The target is a cyclic nucleotide-binding domain-containing protein from Limosilactobacillus, possibly just one domain of the full protein. The site is a mostly helical stretch near the start of the chain, where hydrophobic side chains lie among polar and charged ones.

Target sequence: MIKSEAIILSINEVYEAINSDSQVRQLMRTVPLNILERMRVRYFASKQFVLHQDERYDHTYLLVSGRVKVFLNSPSGKQVVLDVYEPGMFLGEQEAIINRPYSASIVNISPVTVLEMANADFVEWT

Starting binder: DFLEKVAEKLEDAIEQSGASDSMKEAFELLADFVEELADDEDDEESFEDLLRKVLYRAIYYAIFDPNITLTSDEAAAIFKAIFDAFKEALN

A model of the two together, with the target as the first chain:
Amino acid sequence: MIKSEAIILSINEVYEAINSDSQVRQLMRTVPLNILERMRVRYFASKQFVLHQDERYDHTYLLVSGRVKVFLNSPSGKQVVLDVYEPGMFLGEQEAIINRPYSASIVNISPVTVLEMANADFVEWT
Amino acid sequence: DFLEKVAEKLEDAIEQSGASDSMKEAFELLADFVEELADDEDDEESFEDLLRKVLYRAIYYAIFDPNITLTSDEAAAIFKAIFDAFKEALN
């Protein structure tokens, strides 16, 4: 694929991702263009987007469509559901700011689209 | 030069039959932006870097400019018109 053709395909994905939800649009109003250019649109089928409690991740995510479950694993192996996040909510934002591992696990319970950004870009933006 | 040709192509798109008022405003703003890029004294940016800058500026206008309201089809048409202008300016 020629790089310029890949750019136009990517731009359509970014436009649709931002424009898909009113809370996402409102949040993205302030993003610097140089940071927006570095974001990636990522799509995950149900159960394919997993962030593990006590692990470190290099990226922060903005949920733009679909739903994710936030939960803790008990020592017995049972899950304790803390919340279900919807579009417009960040994943890992506090951990990016204070540079620590995730305090809970995350799994998508529907197909999701997310905007993936480096932690440093999230911190610079906000 | 190259960016001046791109700006001319975007201005030509303003006058095409069937463009909505919002599309015309977006093309006007984009042509102005490209002219500002062309006035840069020492621009060594690649074709792909310049294309990306203009396309992301168009996203900003398409979503956030209060005077611009576009359908999804209109936004896609603007992105394609930008890409076509860049390609045509190479010739």
């Amino acid at each position: 694929m020629i790089k310029s053709e890949a750019i136009i395909l990517s731009i359509n994905e970014v436009y649709e991702a931002i424009n898909s939800d009113s809370q996402v649009r409102q949040l993205m109003r302030t993003v610097p263009l140089n940071i927006l250019e570095r974001m990636r649109v990522r799509y995950f089928a149900s159960k394919q987007f997993v962030l593990h409690q006590d692990e470190r991740y290099d990226h922060t995510y903005l949920l733009v469509s679909g739903r994710v479950k936030v939960f803790l694993n008990s020592p017995s192996g049972k899950q304790v559901v803390l919340d279900v996040y919807e579009p417009g909510m960040f994943l890992g934002e506090q951990e990016a700011i204070i540079n620590r591992p995730y305090s809970a696990s995350i799994v998508n319970i529907s197909p999701v689209t997310v905007l993936e950004m480096a932690n440093a870009d999230f911190v610079e933006w906000t | 030069d190259f960016l001046e040709k791109v700006a001319e192509k975007l201005e030509d798109a303003i006058e095409q039959s069937g463009a909505s008022d919002s599309m015309k405003e977006a093309f006007e703003l984009l042509a102005d932006f490209v002219e500002e890029l062309a006035d840069d004294e020492d621009d060594e940016e690649s074709f792909e870097d310049l294309l990306r800058k203009v396309l992301y500026r168009a996203i900003y206008y398409a979503i956030f400019d209060p005077n611009i309201t576009l359908t999804s089809d209109e936004a896609a048409a603007i992105f394609k018109a930008i890409f076509d202008a860049f390609k045509e300016a190479l010739n």

The starting design, a 91-residue minibinder, meets the site with its third and fourth helices. All structures and binding changes here come from a computer model, and none is measured. Each round swaps residues in the current lead, the best design so far.

Round 1 is Tyr56Gly, which presumably makes the binder inferior to the starting design. On helix 3, Tyr56 rests against the target's Ile11, Val14, Leu36 and Glu37, whereas glycine only grazes Leu33 and Leu36. The binder's Ile59 picks up Leu36, but that apparently cannot make up for uncovering a largely hydrophobic patch.

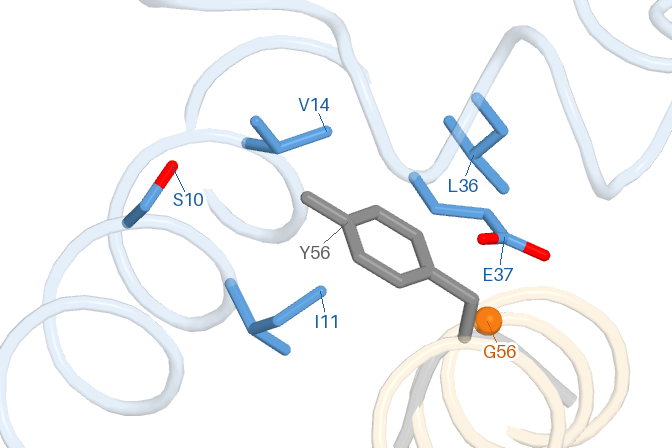
Tyr56Gly, with the old side chain gray, the new residue orange and target residues, including Ile11, Val14 and Leu36, blue. Only one of the repeated predictions is pictured each time, with dashes for its possible hydrogen bonds; only those that persist from model to model count as bonds in the text.

In round 2, Phe64Val+Phe79Leu is predicted to be neutral for binding. Phe64, on helix 3, contacts the target's Arg25, Met28 and Arg29, with a backbone hydrogen bond to Arg29; valine keeps only the Arg29 packing. On helix 4, Leu79 retains target Ile11 and trades Tyr15 for Asn12. Neighboring binder residues reach Met28 and Leu36, perhaps offsetting the smaller side chains.

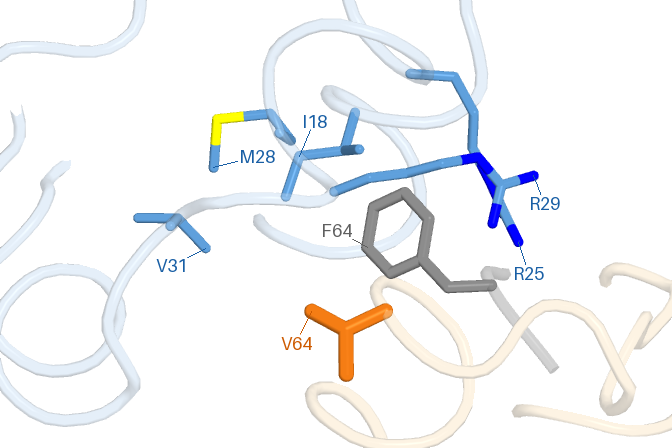
Phe64Val beside the target's Arg25, Met28 and Arg29.

Round 3 brings Leu55Tyr, and with it the binder is expected to underperform the current lead badly. Leu55 sits on helix 3 against the target's Ile8 and Ile11. With tyrosine the model finds no convincing bound arrangement, so there are no new contacts to inspect, though the ring may simply be too large.

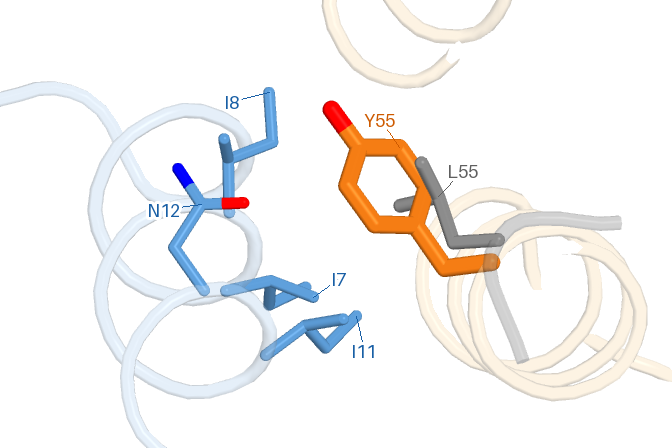
Leu55Tyr near the target's Ile8, Ile11 and Asn12.

Round 4 is Leu55Ala, whose computed effect on binding is detrimental. Alanine still touches the target's Ile11 but gives up Ile8, which the binder's Leu51 takes over. Binder Phe79 gains Asn12, and binder Arg52 loses Glu37. Reduced hydrophobic contact could contribute, though the contacts alone do not establish a cause.

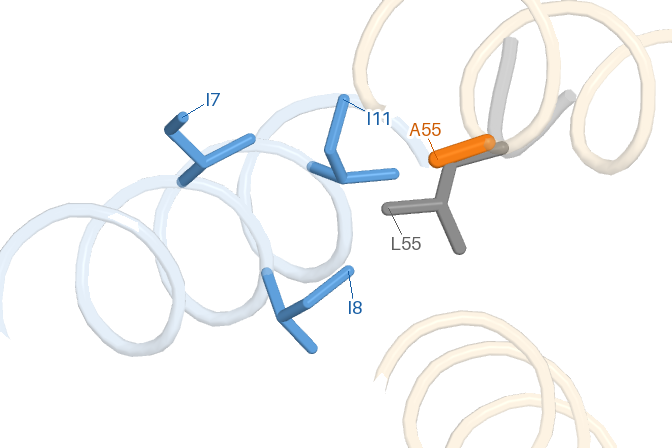
Leu55Ala with the target's Ile7, Ile8 and Ile11.

Round 5's Glu48Gln+Phe64Met is predicted to leave a poorer binder than the current lead. Gln48, on helix 3, lies against the target's Ile7 just as glutamate does. Met64 keeps Met28 and Arg29 and adds Val31, but loses Arg25 and the backbone hydrogen bond. With both changed together, neither swap can be singled out.

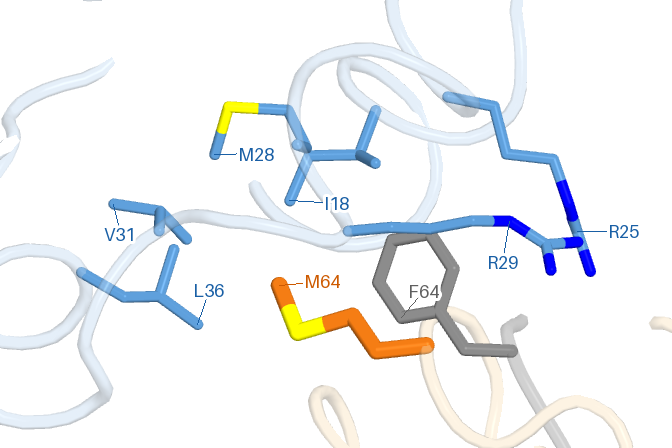
Phe64Met among the target's Met28, Arg29 and Val31.

In round 6, Tyr56Ile presumably puts the binder on par with the current lead. Isoleucine holds on to the target's Ile11, Leu36 and Glu37 and exchanges Val14 for Leu33. Together with the glycine result, this suggests position 56 needs hydrophobic bulk, which need not be aromatic.

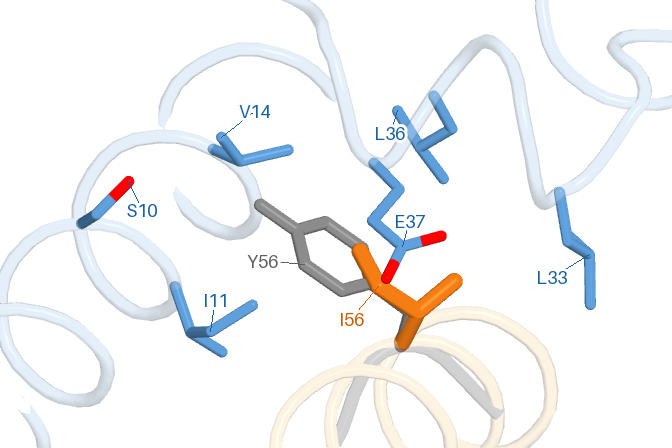
Tyr56Ile facing the target's Ile11, Leu33, Leu36 and Glu37.

Round 7 tries Ile63Val, which hurts predicted binding. Both side chains, on helix 3, reach the target's Tyr15, Ile18 and Arg25, and the only contact lost is between binder Arg52 and target Glu37. Valine is a carbon shorter and may fill the same space less snugly.

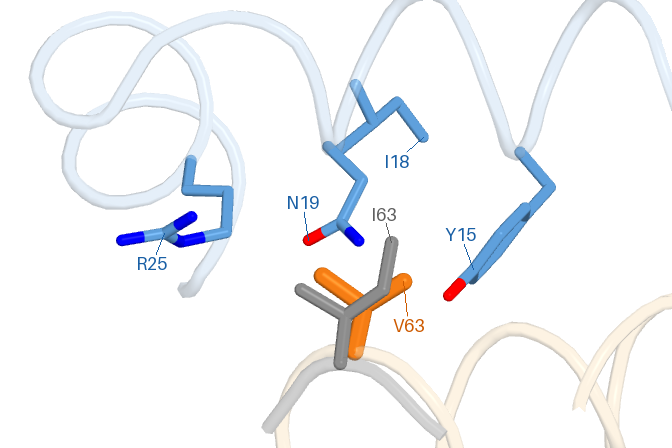
Ile63Val next to the target's Tyr15, Ile18 and Arg25.

With round 8's Tyr60Trp, the binder is expected to track the current lead closely. Tyr60 on helix 3 just brushes the target's Arg29 and Leu33, while the larger tryptophan leans fully on both. The extra contact brings no net benefit, and binder Arg52 again loses Glu37.

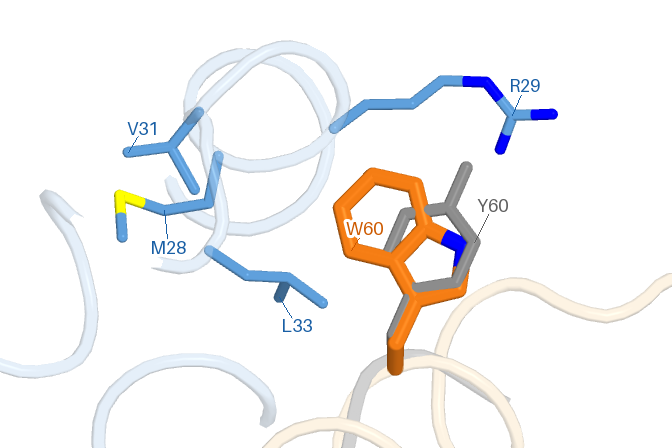
Tyr60Trp alongside the target's Arg29 and Leu33.

Round 9 is Glu48Ile, and its modelled effect on binding is neutral. Either residue contacts the target's Ile7, while the binder's Leu51 lets go of Ser4 and its Arg52 of Glu37. Isoleucine looks a natural partner for Ile7, but glutamate's aliphatic stem may already do that job.

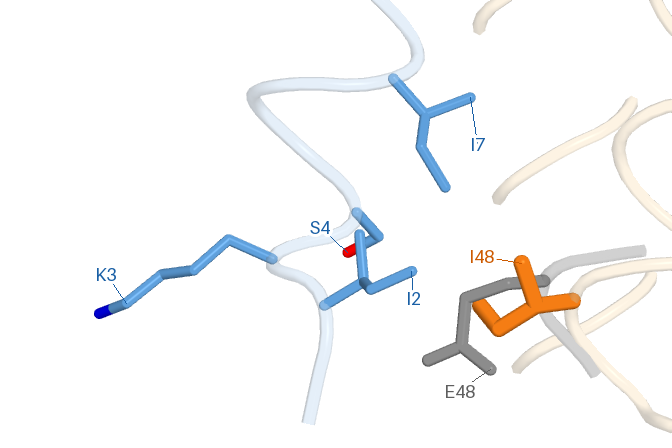
Glu48Ile by the target's Lys3, Ser4 and Ile7.

In round 10, Phe64Thr is predicted to leave binding about unchanged. Threonine contacts only the target's Arg29 and lacks the old backbone hydrogen bond. However, the binder's Ala62 gains a backbone hydrogen bond to Arg25, and its Ile63 trades Tyr15 for Met28. These adjustments plausibly compensate for the missing ring.

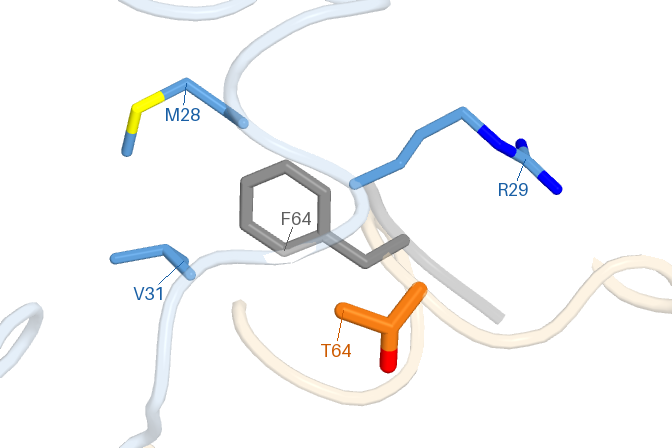
Phe64Thr near the target's Met28, Arg29 and Val31, with the old binder overlaid on the new pose.

Round 11's Phe47His presumably leaves the binder level with the current lead. Phe47 on helix 3 touches the target's Ser4, whereas histidine has no consistent partner. The binder's Leu51 also loses Ser4, and its Arg52 loses Ile7 and Glu37, so these contacts seem to contribute little.

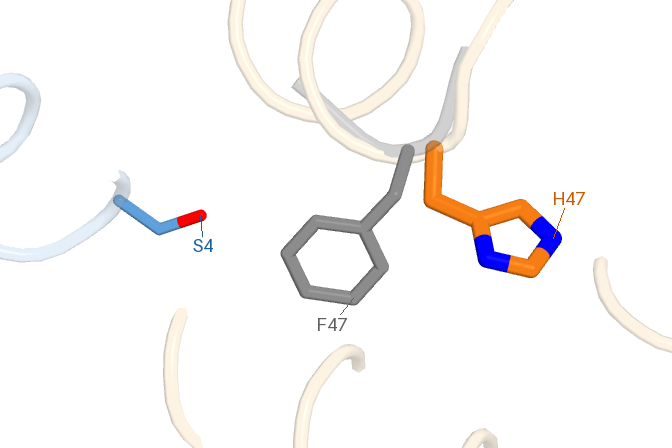
Phe47His and the target's Ser4.

Round 12 combines Leu51Phe+Arg52Tyr, which severely hurts predicted binding. In the lead, these helix 3 residues both contact the target's Ile7, with Leu51 also on Ser4 and Arg52 on Glu37. The variant has no reliable pose. Adjacent rings may crowd the target helix, but either swap could be responsible.

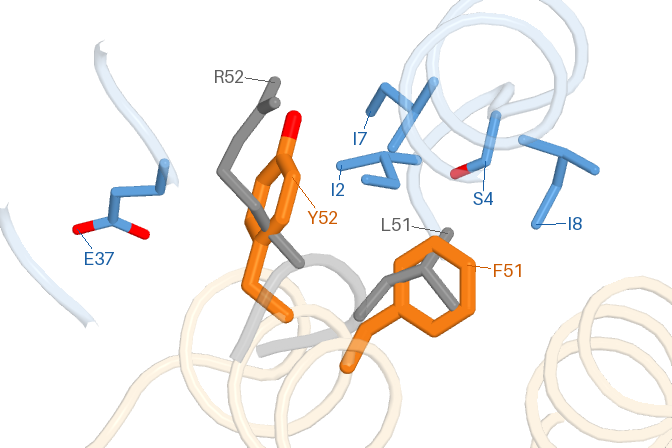
Leu51Phe+Arg52Tyr around the target's Ser4, Ile7, Ile8 and Glu37.

With Leu55Gly in round 13, the binder is expected to outbind the current lead, so this swap is carried forward. Where leucine contacts the target's Ile8 and Ile11, glycine scarcely reaches Ile11. Binder Leu51 gains Ile8, Phe79 gains Asn12 and Arg52 loses Glu37. Alanine produces those same shifts yet falls behind leucine, so the contacts do not explain the gain, and "smaller is better" does not fit either.

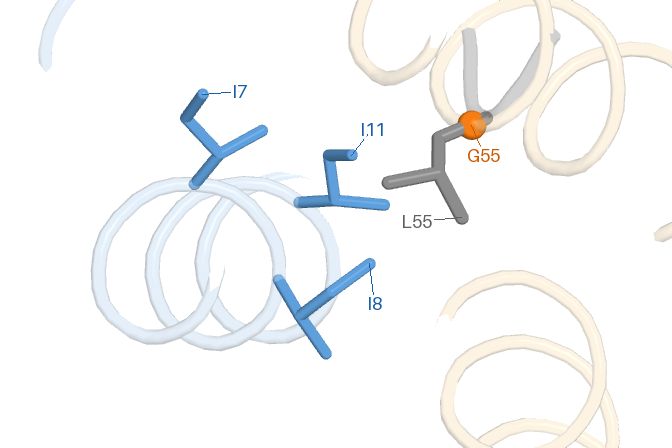
Leu55Gly opposite the target's Ile7, Ile8 and Ile11.

Round 14 is Phe79Ile, with a detrimental computed effect on binding. Phe79 now contacts the target's Ile11, Asn12 and Tyr15; isoleucine keeps Ile11 and Asn12 but exchanges Tyr15 for Ile8. The chemistry stays hydrophobic, so shape may be the issue, since isoleucine branches close to the backbone and sits less comfortably in a helix.

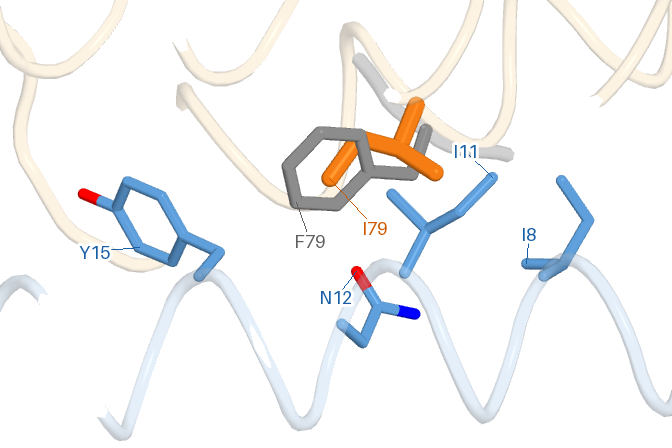
Phe79Ile against the target's Ile8, Ile11, Asn12 and Tyr15.

In round 15, Phe64Thr+Ser72Asn is predicted to give a better binder, and it becomes the current lead. Thr64 again keeps only the target's Arg29, while binder Ala62 hydrogen-bonds through its backbone to Arg25 and Ile63 trades Arg25 for Met28. On helix 4, Ser72 hydrogen-bonds to target Glu16; the longer asparagine rests against Glu16 and hydrogen-bonds to Asn19, a good match for this polar patch. Thr64 alone is neutral in round 10, which points toward Asn72, but that comparison lacks Gly55 and Asn72 is never tested alone.

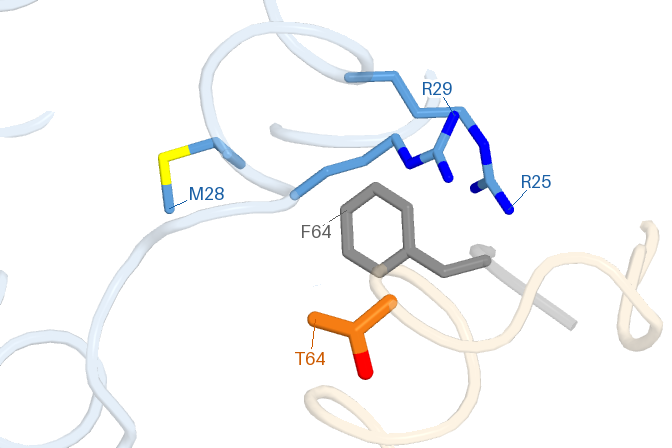
Phe64Thr with the target's Arg25, Met28 and Arg29.

Round 16's Arg57Gln presumably makes the binder about equal to the current lead. Arg57 on helix 3 lies against the target's Leu33, which the shorter glutamine only skims. Elsewhere, binder Glu48 gains Lys3 and Ile63 loses Ile18. Neither arginine's charge nor its reach appears essential.

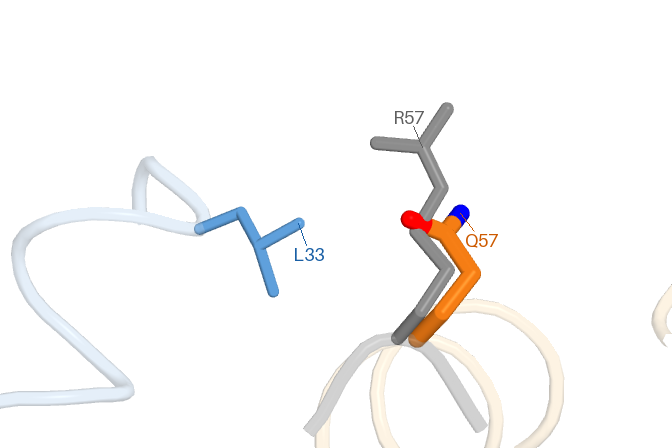
Arg57Gln beside the target's Leu33.

Round 17 pairs Phe47His+Arg52Ile, which hurts modelled binding. Position 47 goes from a faint touch on the target's Ser4 to no stable contact, and Ile52 stays on Ile7. Target Ile8 passes from the binder's Leu51 to Phe79. His47 is harmless on the starting design, so Ile52 is the likelier cause, though it is not isolated and the contacts offer no clear reason.

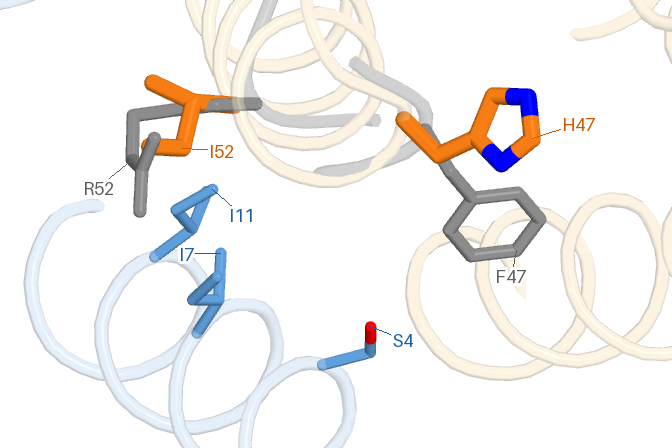
Phe47His+Arg52Ile near the target's Ser4, Ile7 and Ile11.

With Phe79Leu in round 18, the binder is expected to outbind the current lead, and the swap is kept. Leucine drops the target's Tyr15 and contacts Ile8, Ile11 and Asn12, while the binder's Tyr60 and Ile63 gain Leu36. Isoleucine has the same partners in round 14 and fares poorly, so leucine's shape may fit better. Context could matter too: the leads differ, and round 2's pair containing Leu79 is neutral.

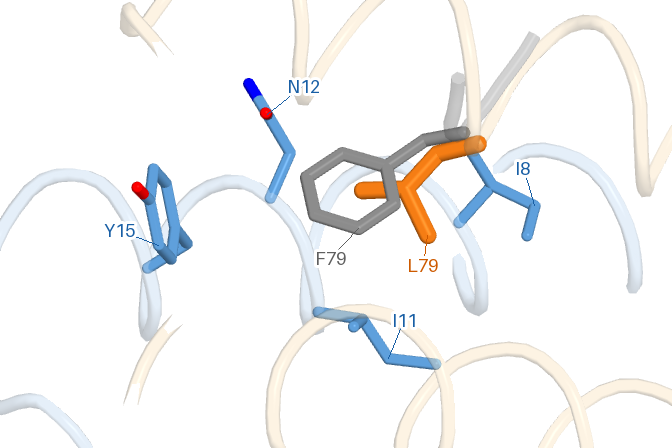
Phe79Leu amid the target's Ile8, Ile11, Asn12 and Tyr15.

The best design overall carries Leu55Gly+Phe64Thr+Ser72Asn+Phe79Leu. It is predicted to bind far better than the starting design, with a confidently modelled interface.

Final binder: DFLEKVAEKLEDAIEQSGASDSMKEAFELLADFVEELADDEDDEESFEDLLRKVGYRAIYYAITDPNITLTNDEAAAILKAIFDAFKEALN

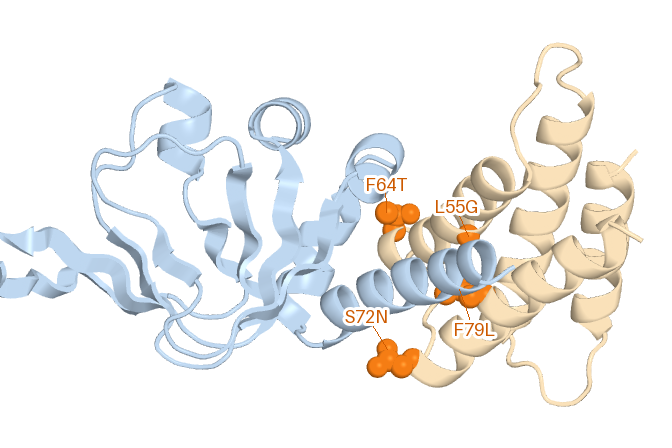
The whole final complex, with the target pale blue, the binder pale orange and side chains that differ from the start as orange spheres.

For this target, the predictions favor well-fitted hydrophobic cover over Ile8, Ile11, Val14, Tyr15, Ile18, Met28 and Leu36, supplied mainly by binder positions 51, 56, 59, 63 and 79. Position 56 wants bulk, either tyrosine or isoleucine, and 63 prefers isoleucine to valine. Leucine does best at 79 alongside the other retained swaps, and glycine does best at 55, for reasons the contacts leave open. At the polar edges, the favored pairing is Thr64 by target Arg29 with Asn72 by target Glu16 and Asn19.

Binder positions 47, 48, 57 and 60 tolerate the single swaps tried without gaining from them. Above all, the predictions argue against tyrosine at 55 and paired aromatics at 51 and 52. They also discourage alanine at 55, glycine at 56, isoleucine at 79, and the combinations Glu48Gln+Phe64Met and Phe47His+Arg52Ile.